# Tuning an antibody against a Sulfolobaceae Rieske protein

The target is a Rieske domain-containing protein from Sulfolobaceae, possibly a single domain of it, and the binder is an antibody Fv.

Target sequence: MLTFTQINGYPVMVYNKDGINYYWLAGCPHKKRPLNDAKVYDDKIECPFHHAVFSLISGELLTPPKSKTPCINCKLVRIIVSNDKISFEGEPFIPQLPDKKS

Starting antibody: VH: EVQLVQSGAEVKKPGSSVKVSCKASGGIFSNFNISWVRQAPGQGLEWMGVIYLSLGTTNYAQKFQGRVTITADESTSTAYMELSSLRSEDTAVYYCARAKFLNSVLDYWGQGTLVTVSS VL: NFMLTQPHSVSESPGKTVTISCTRSSGNIEKSLVQWYQQRPGSAPTTVIYENNKRPSGVPDRFSGSIDSSSNSASLTISGLKTEDEADYYCQSYDFLSNALVFGGGTKLTVL

Here is the predicted structure of the unmutated complex.
């Protein structure tokens, strides 16, 4: 089960599997797009923009994006929550929709 | 026990600004996230924005972007909300509330501050 | 950019059960956690349900929360209704795209 929330101002997706919570920044590292409309299946999340697929358990890239732009160091940003503190595995960002046309 | 005590009621003219204070006690203020929520007479709750004190950053509802400024003074454990270019529609009770760190639940609320905007 | 729609008012007799709905206009209700607040006249709101179905300490177990994906709604259920339950009730969720809190319009509960 995947839900979206915020932790200390960052948009976060929380994947619960067998009572264990996995906390990820709710953004695709490829072009920093939001994952709120992503397809979720079999412990995986598929970005709706370029269809990169990541593990919701490990954060690792499973299927590369369908794009000419490569995804360097491509993995989900893990959020580690301990009491009232957070830390990141990777560089955090605020996801944004494409601003072309608008 | 966390407590939030707000400044007193204010009467303002259209076009002016108001700055409401919210003094916190009971807890570590620098770890608080403080949201501001208003309620016009006979109306529902409307979220205005939040300050994340551990990061020193803010986020504002789009409706108030450009008119609202949320700040804090850690030395006095006080958050502030300033609303500019006041209109009669801004007449409301303004609440501060602590947002829980993890899930943004508003778990402690100030008593509210009535701001009346009239000519 | 979604709205949460609640009935304007509901009423029920003491001892009965009432359910207050909260319908999300776009996107899936189950994608974000839902909170419920009680506001008695002249008072600040207090939390009665958080994270869809959890009760804060001190909130009686006759208050319960649920999610219905098929109607895209959350519900607050109050069983064994008491006169002190007469209040306004607000649902609240998180809008990912605007990174903002969204409140429902509120429901006035009358206990007759």
């Amino acid at each position: 089960m995947l839900t979206f929330t915020q932790i200390n101002g960052y948009p976060v997706m929380v994947y619960n599997k067998d009572g264990i919570n996995y906390y990820w920044l709710a953004g695709c590292p490829h072009k920093k797009r939001p994952l709120n409309d992503a397809k979720v299946y079999d412990d995986k999340i598929e970005c709706p923009f370029h269809h990169a697929v990541f593990s919701l358990i490990s954060g690792e890239l499973l299927t590369p994006p369908k794009s000419k732009t490569p995804c360097i160091n491509c993995k989900l940003v893990r959020i580690i929550v301990s009491n009232d503190k957070i830390s990141f595995e990777g560089e955090p960002f605020i996801p944004q929709l494409p601003d072309k046309k608008s | 026990e966390v407590q939030l005590v707000q400044s007193g009621a204010e009467v303002k003219k259209p076009g002016s600004s108001v700055k409401v204070s919210c003094k916190a006690s009971g807890g570590i203020f620098s770890n608080f996230n403080i949201s501001w929520v208003r309620q016009a007479p006979g109306q529902g709750l409307e979220w205005m924005g939040v300050i994340y004190l551990s990061l020193g950053t803010t986020n504002y509802a789009q409706k108030f972007q450009g008119r609202v400024t949320i700040t804090a003074d850690e030395s006095t454990s006080t958050a502030y909300m300033e609303l500019s270019s006041l209109r009669s529609e801004d007449t409301a009770v303004y609440y501060c509330a602590r947002a829980k760190f993890l899930n943004s639940v508003l778990d402690y609320w100030g008593q509210g501050t009535l701001v009346t905007v009239s000519s | 950019n979604f709205m949460l729609t609640q009935p304007h008012s509901v009423s029920e007799s003491p001892g009965k059960t009432v359910t207050i709905s909260c319908t999300r206009s776009s996107g899936n209700i189950e994608k974000s956690l839902v909170q419920w607040y009680q506001q008695r006249p002249g008072s600040a709101p207090t939390t009665v349900i958080y994270e869809n179905n959890k009760r804060p300490s001190g909130v009686p177990d006759r208050f319960s929360g649920s999610i219905d994906s098929s109607s895209n709604s959350a519900s607050l259920t109050i069983s064994g209704l008491k006169t002190e339950d007469e209040a306004d009730y607000y649902c609240q969720s998180y809008d990912f795209l605007s990174n903002a809190l969204v409140f429902g319009g509120g429901t006035k509960l009358t206990v007759l």

The site centers on target F4 through P11, a stretch that runs along one strand, turns at N8 and G9, and enters the next. Heavy-chain Y52, S54 and L55 gather around the turn, while heavy-chain F101 and L102 cover target I7 and its neighbors. Light-chain K31 pairs backbone to backbone with target F4, and light-chain F96 and L97 reach the loop around target P34.

Residues are numbered sequentially along each chain, not by an antibody scheme. All structures and binding effects here come from computation rather than from experiments.

## 1. Heavy-chain S104T and light-chain K31R

With heavy-chain S104T and light-chain K31R, the modelled interaction gets stronger, and both changes are kept. In CDR-H3, serine only grazed target Q6, whereas threonine, with its extra methyl group, rests against it. In CDR-L1, arginine preserves lysine's contacts with target F4 and adds hydrogen bonds to the backbone of target N36 and A38, a natural job for its donor-rich guanidinium group. Either change could account for the gain.

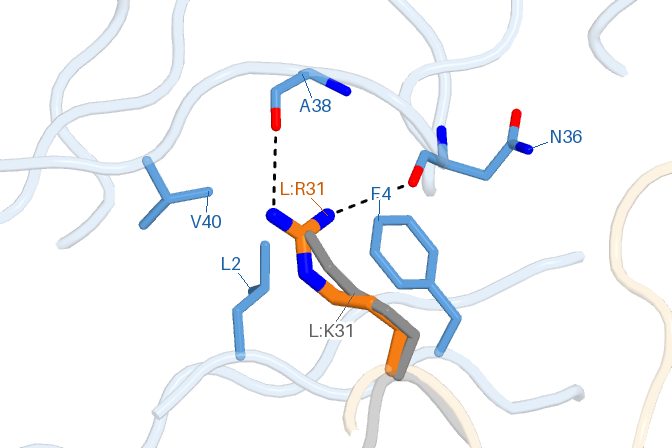
Light-chain K31R near target F4, N36 and A38, with the old side chain in gray, the new one in orange and target residues in blue. The close-ups each come from a single predicted structure, whose polar contacts are dashed; the text counts only contacts that most of the models share.

## 2. Heavy-chain L102P and light-chain R31K

Pairing heavy-chain L102P with light-chain R31K leaves predicted affinity about level, so the best design so far stands. Proline still meets target I7 but gives up target V81, which heavy-chain F101 picks up. Lysine loses the bonds to target N36 and A38. Those bonds may matter less than they appear to, unless the proline offsets their loss.

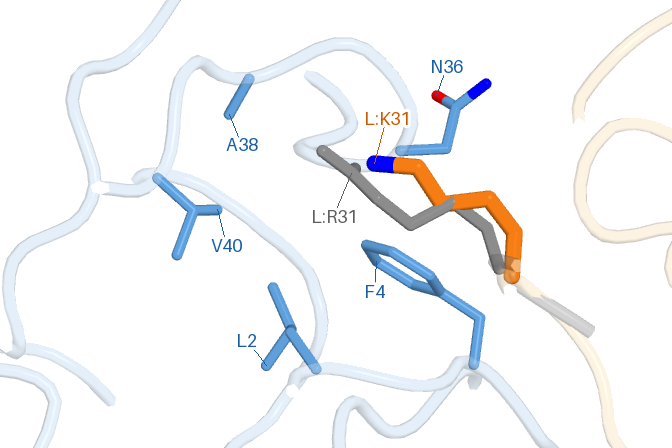
Light-chain R31K beside target F4, N36 and A38.

## 3. Heavy-chain T104A

Heavy-chain T104A is predicted to impair binding. Alanine hardly reaches target Q6, where threonine fitted closely, and heavy-chain L102 also slips away from target V81. This single change shows that threonine contributes in the model, probably by filling the space beside Q6 or steadying CDR-H3. Threonine stays.

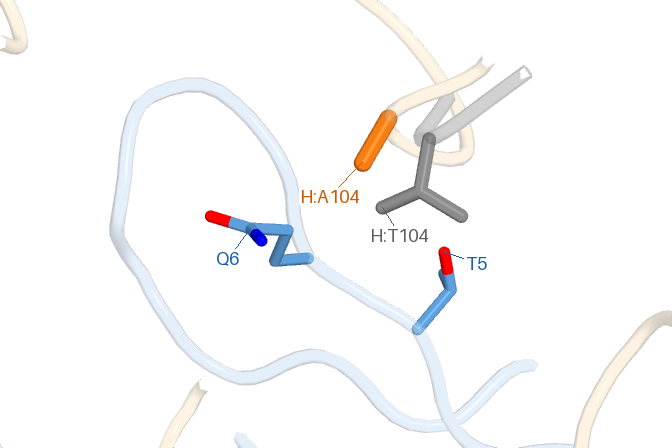
Heavy-chain T104A beside target T5 and Q6.

## 4. Heavy-chain L102I and light-chain E30F

For heavy-chain L102I with light-chain E30F, predicted affinity is lower, and neither is kept. Isoleucine touches target I7 and V81 just as leucine did. In CDR-L1, glutamate brushed target L2 and T3, while phenylalanine brushes only T3, leaving a large hydrophobic ring with little to cover. Next door, light-chain R31 loses its bond to target N36. The cost cannot be assigned to one change.

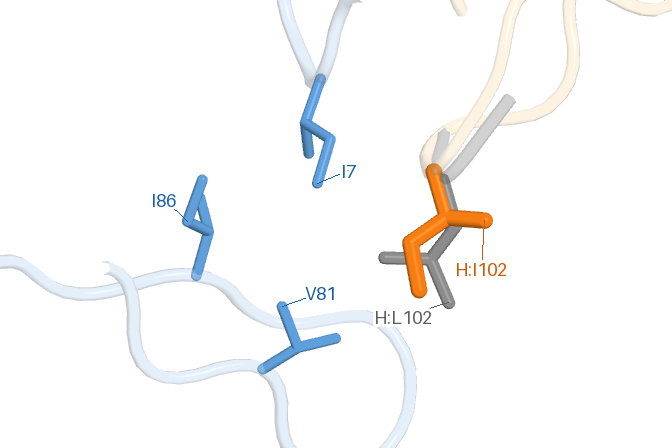
Heavy-chain L102I among target I7, V81 and I86.

## 5. Heavy-chain T57L

Heavy-chain T57L, in CDR-H2, is predicted to be damaging and is dropped. Neither threonine nor leucine makes lasting contact with the target, so the interface contacts do not explain this result.

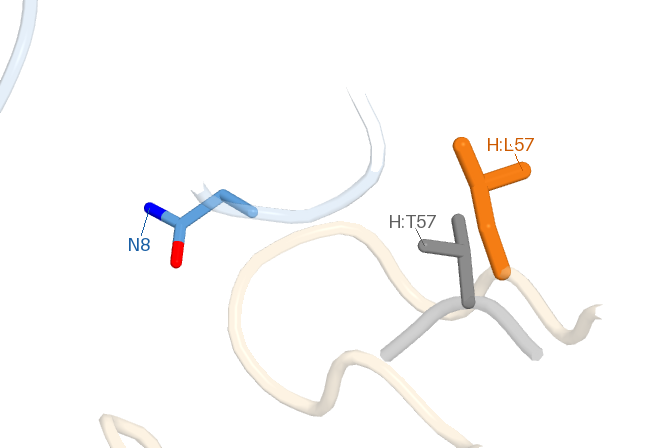
Heavy-chain T57L, shown with target N8.

## 6. Light-chain S32D and L97Y

Light-chain S32D and L97Y together weaken the modelled interaction, and both are set aside. The contacts would suggest otherwise. Tyrosine keeps leucine's packing against target P34, N36 and L97, adds hydrogen bonds to target N36 and D37, and comes with new contacts elsewhere. Light-chain position 32 only skims target F4 as either residue. One possibility is that the new polar groups lose more by shedding water than they recover at the interface.

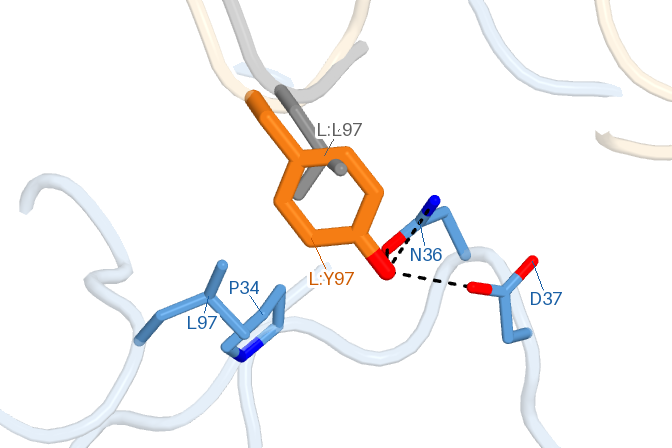
Light-chain L97Y with target P34, N36, D37 and L97.

## 7. Heavy-chain Y52H and L102W

Combining heavy-chain Y52H and L102W lowers predicted affinity, so the best design so far is unchanged. The smaller histidine holds target N8 and G9 but loses tyrosine's contact with Q6. Tryptophan, despite its bulk, keeps target I7 and loses V81. New hydrogen bonds from the backbones of heavy-chain F101 and N103, to target N8 and Q6 respectively, apparently do not make up for a poorer fit at one or both positions.

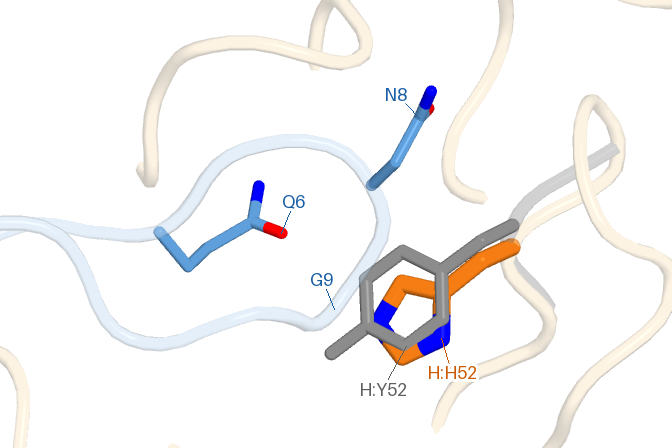
Heavy-chain Y52H beside target Q6, N8 and G9.

## 8. Heavy-chain N103G

Heavy-chain N103G is predicted to improve binding and is carried forward. Asparagine made only glancing contact with target T5 and Q6. Glycine hydrogen-bonds to Q6 through its main chain, including a backbone-to-backbone link. Heavy-chain F101 gains a similar link to target N8, although heavy-chain L102 leaves target V81. Lacking a side chain, glycine probably lets CDR-H3 bend and settle closer to the target strand.

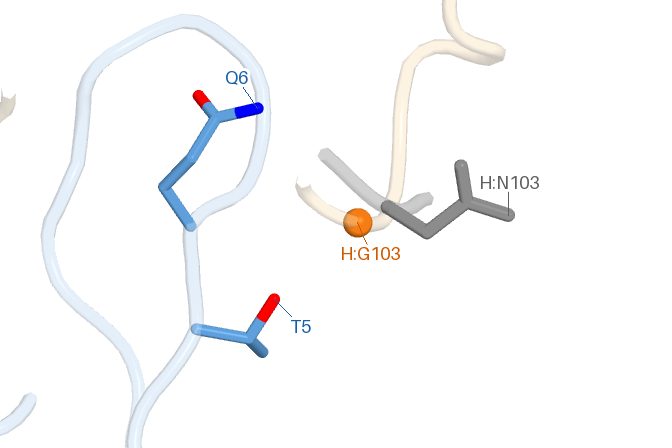
Heavy-chain N103G next to target T5 and Q6.

## 9. Heavy-chain L55R and light-chain D95E

With heavy-chain L55R and light-chain D95E, predicted affinity is higher, and both join the best design so far. Arginine's long stem preserves leucine's packing against target N8 and Y10, and its polar tip adds a hydrogen bond to the N8 backbone. Neither acidic residue at light-chain position 95 engages the target consistently. Arginine is therefore the likelier contributor, though it is not tested alone.

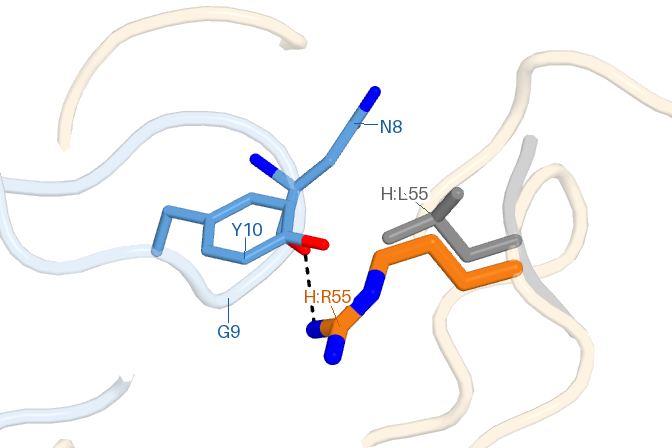
Heavy-chain L55R at target N8, G9 and Y10.

## 10. Heavy-chain L102A and T104S

When heavy-chain L102A and T104S are combined, the modelled interaction gets weaker, and the pair is discarded. Leucine at this stage lies against target I7 and Y23, while alanine reaches only I7. Serine loses threonine's light touch on target Q6. Hydrogen bonds from heavy-chain N33 to target N8 and from light-chain R31 to target N36 also disappear, suggesting that trimming these side chains loosens the wider interface.

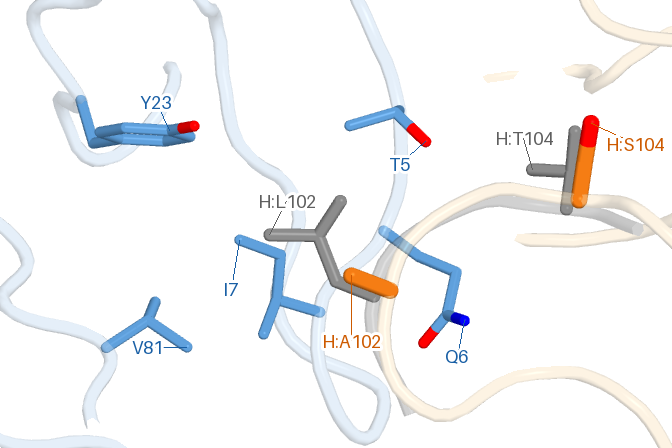
Heavy-chain L102A and T104S with target T5, Q6, I7, Y23 and V81.

## 11. Heavy-chain N33Y

Heavy-chain N33Y, in CDR-H1, is predicted to be tolerated without offering an advantage, so asparagine stays. Asparagine hydrogen-bonds to target N8; tyrosine leans on that residue and bonds to its backbone. Heavy-chain Y52 gains contact with target Q6, while heavy-chain F101 trades packing on target N8, D84 and K85 for V81. The gains and losses seem to cancel.

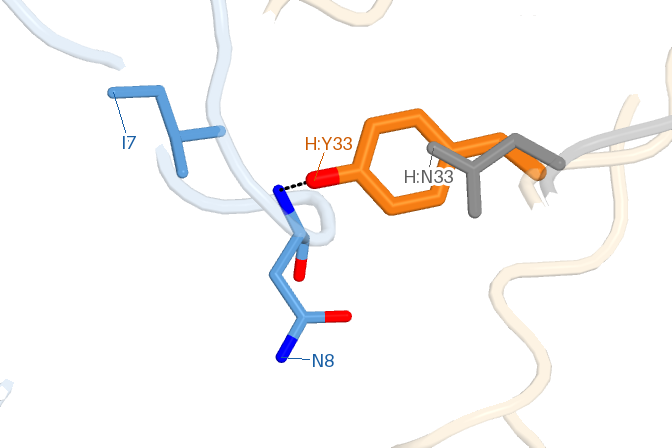
Heavy-chain N33Y near target I7 and N8.

## 12. Heavy-chain F101L and light-chain R31K

Heavy-chain F101L with light-chain R31K makes little difference to predicted affinity, and neither is adopted. Phenylalanine spreads across target I7, N8, D84, K85 and I86. Leucine meets only N8, through packing and a backbone-to-backbone bond. Lysine loses arginine's bond to target A38 but forms a salt bridge with target D37, and heavy-chain R55 gains a bond to target Y10. These additions may compensate, or the ring may contribute little.

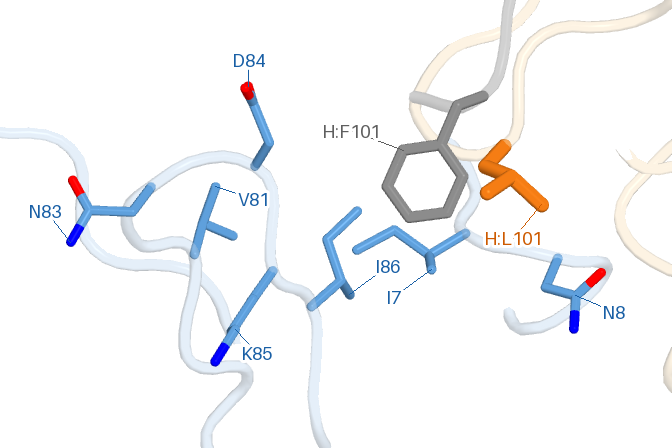
Heavy-chain F101L with target I7, N8, D84, K85 and I86.

## 13. Heavy-chain I28T and F101L

With heavy-chain I28T and F101L, the modelled interaction is about as strong as before, and the best design so far remains. Heavy-chain position 28 has no persistent target contact as either residue. Leucine again engages only target N8, and light-chain R31 loses its bond to target N36. A similar result with a different partner change suggests that the ring's broad footprint is dispensable.

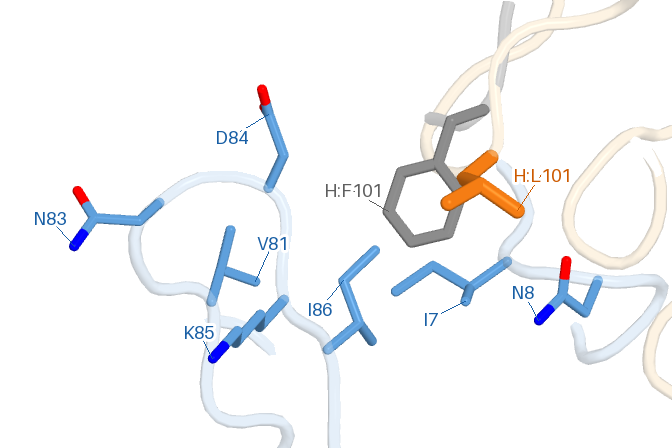
Heavy-chain F101L near target I7, N8 and N83 through I86.

## 14. Heavy-chain F101Q

Heavy-chain F101Q is predicted to be advantageous and is kept. Like leucine, glutamine gives up the ring's contacts with target I7, D84, K85 and I86, sits against target N8 and pairs with its backbone. Its amide also makes a hydrogen bond to N8 that neither hydrophobic side chain can offer. That polar match plausibly explains why glutamine gains where the leucine variants only break even.

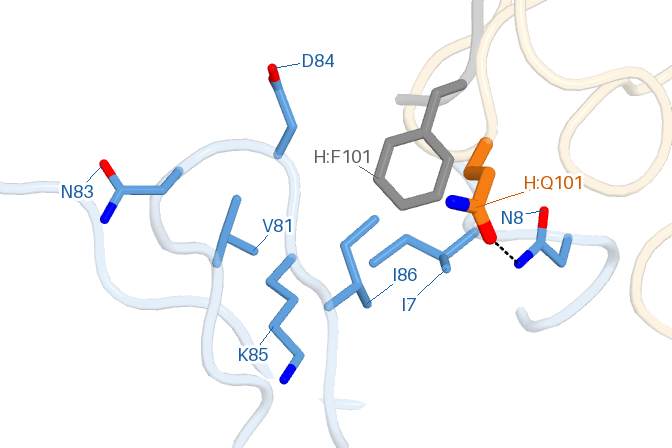
Heavy-chain F101Q with target I7, N8, D84, K85 and I86.

## 15. Light-chain F96L

Light-chain F96L leaves predicted binding essentially unchanged, so phenylalanine is retained. Leucine keeps target F4, P11 and N36 but no longer reaches A26 or P34. Elsewhere, the heavy-chain Q101 backbone gains a bond to target Q6, and heavy-chain N33 loses its bond to target N8. A smaller hydrophobic side chain appears sufficient for this largely nonpolar patch.

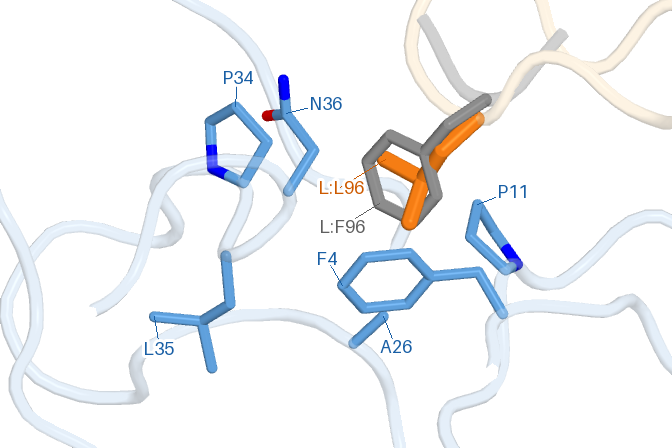
Light-chain F96L among target F4, P11, A26, P34 and N36.

## The best design and what the target wants

Variant 14 is the best overall, with a confidently modelled interface and predicted binding far better than the start's. It carries heavy-chain L55R, F101Q, N103G and S104T, plus light-chain K31R and D95E.

Final antibody: VH: EVQLVQSGAEVKKPGSSVKVSCKASGGIFSNFNISWVRQAPGQGLEWMGVIYLSRGTTNYAQKFQGRVTITADESTSTAYMELSSLRSEDTAVYYCARAKQLGTVLDYWGQGTLVTVSS VL: NFMLTQPHSVSESPGKTVTISCTRSSGNIERSLVQWYQQRPGSAPTTVIYENNKRPSGVPDRFSGSIDSSSNSASLTISGLKTEDEADYYCQSYEFLSNALVFGGGTKLTVL

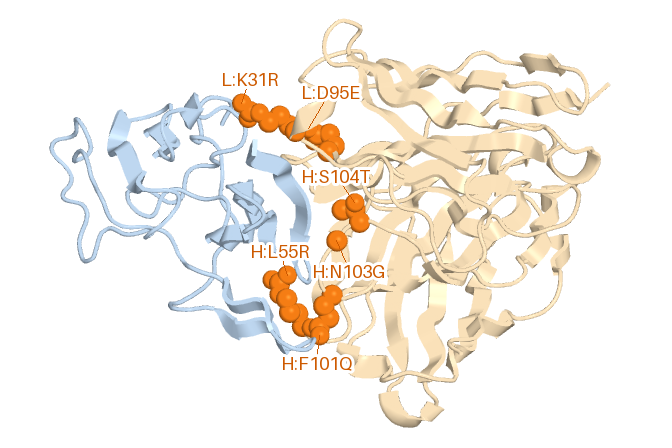
The whole final complex, with the target in pale blue, the antibody in pale orange and side chains that differ from the start as orange spheres.

The predictions favor hydrogen-bonding partners around target N8, supplied here by heavy-chain N33, S54, R55 and Q101. Beside target Q6, they favor glycine at heavy-chain 103, where the backbones pair, and threonine at heavy-chain 104. The evidence is cleanest for heavy-chain Q101, G103 and T104, each supported by a single-change comparison.

Packing completes the modelled interface. Heavy-chain Y52 lies on the turn and heavy-chain L102 on target I7, while light-chain Y94, F96 and L97 cover the region around target F4 and P34. Light-chain 96 accepts phenylalanine or leucine, and light-chain 31 keeps its backbone bond to target F4 as either arginine or lysine.

The predictions argue against alanine at heavy-chain 104 and leucine at heavy-chain 57. They also suggest caution with heavy-chain Y52H, with isoleucine, tryptophan or alanine at heavy-chain 102, and with light-chain E30F, S32D and L97Y, though these appear only in paired changes. No variant that introduces a larger aromatic side chain raises predicted affinity. What the predictions favor at this site is a close backbone fit along the strand and well-placed polar groups at the turn.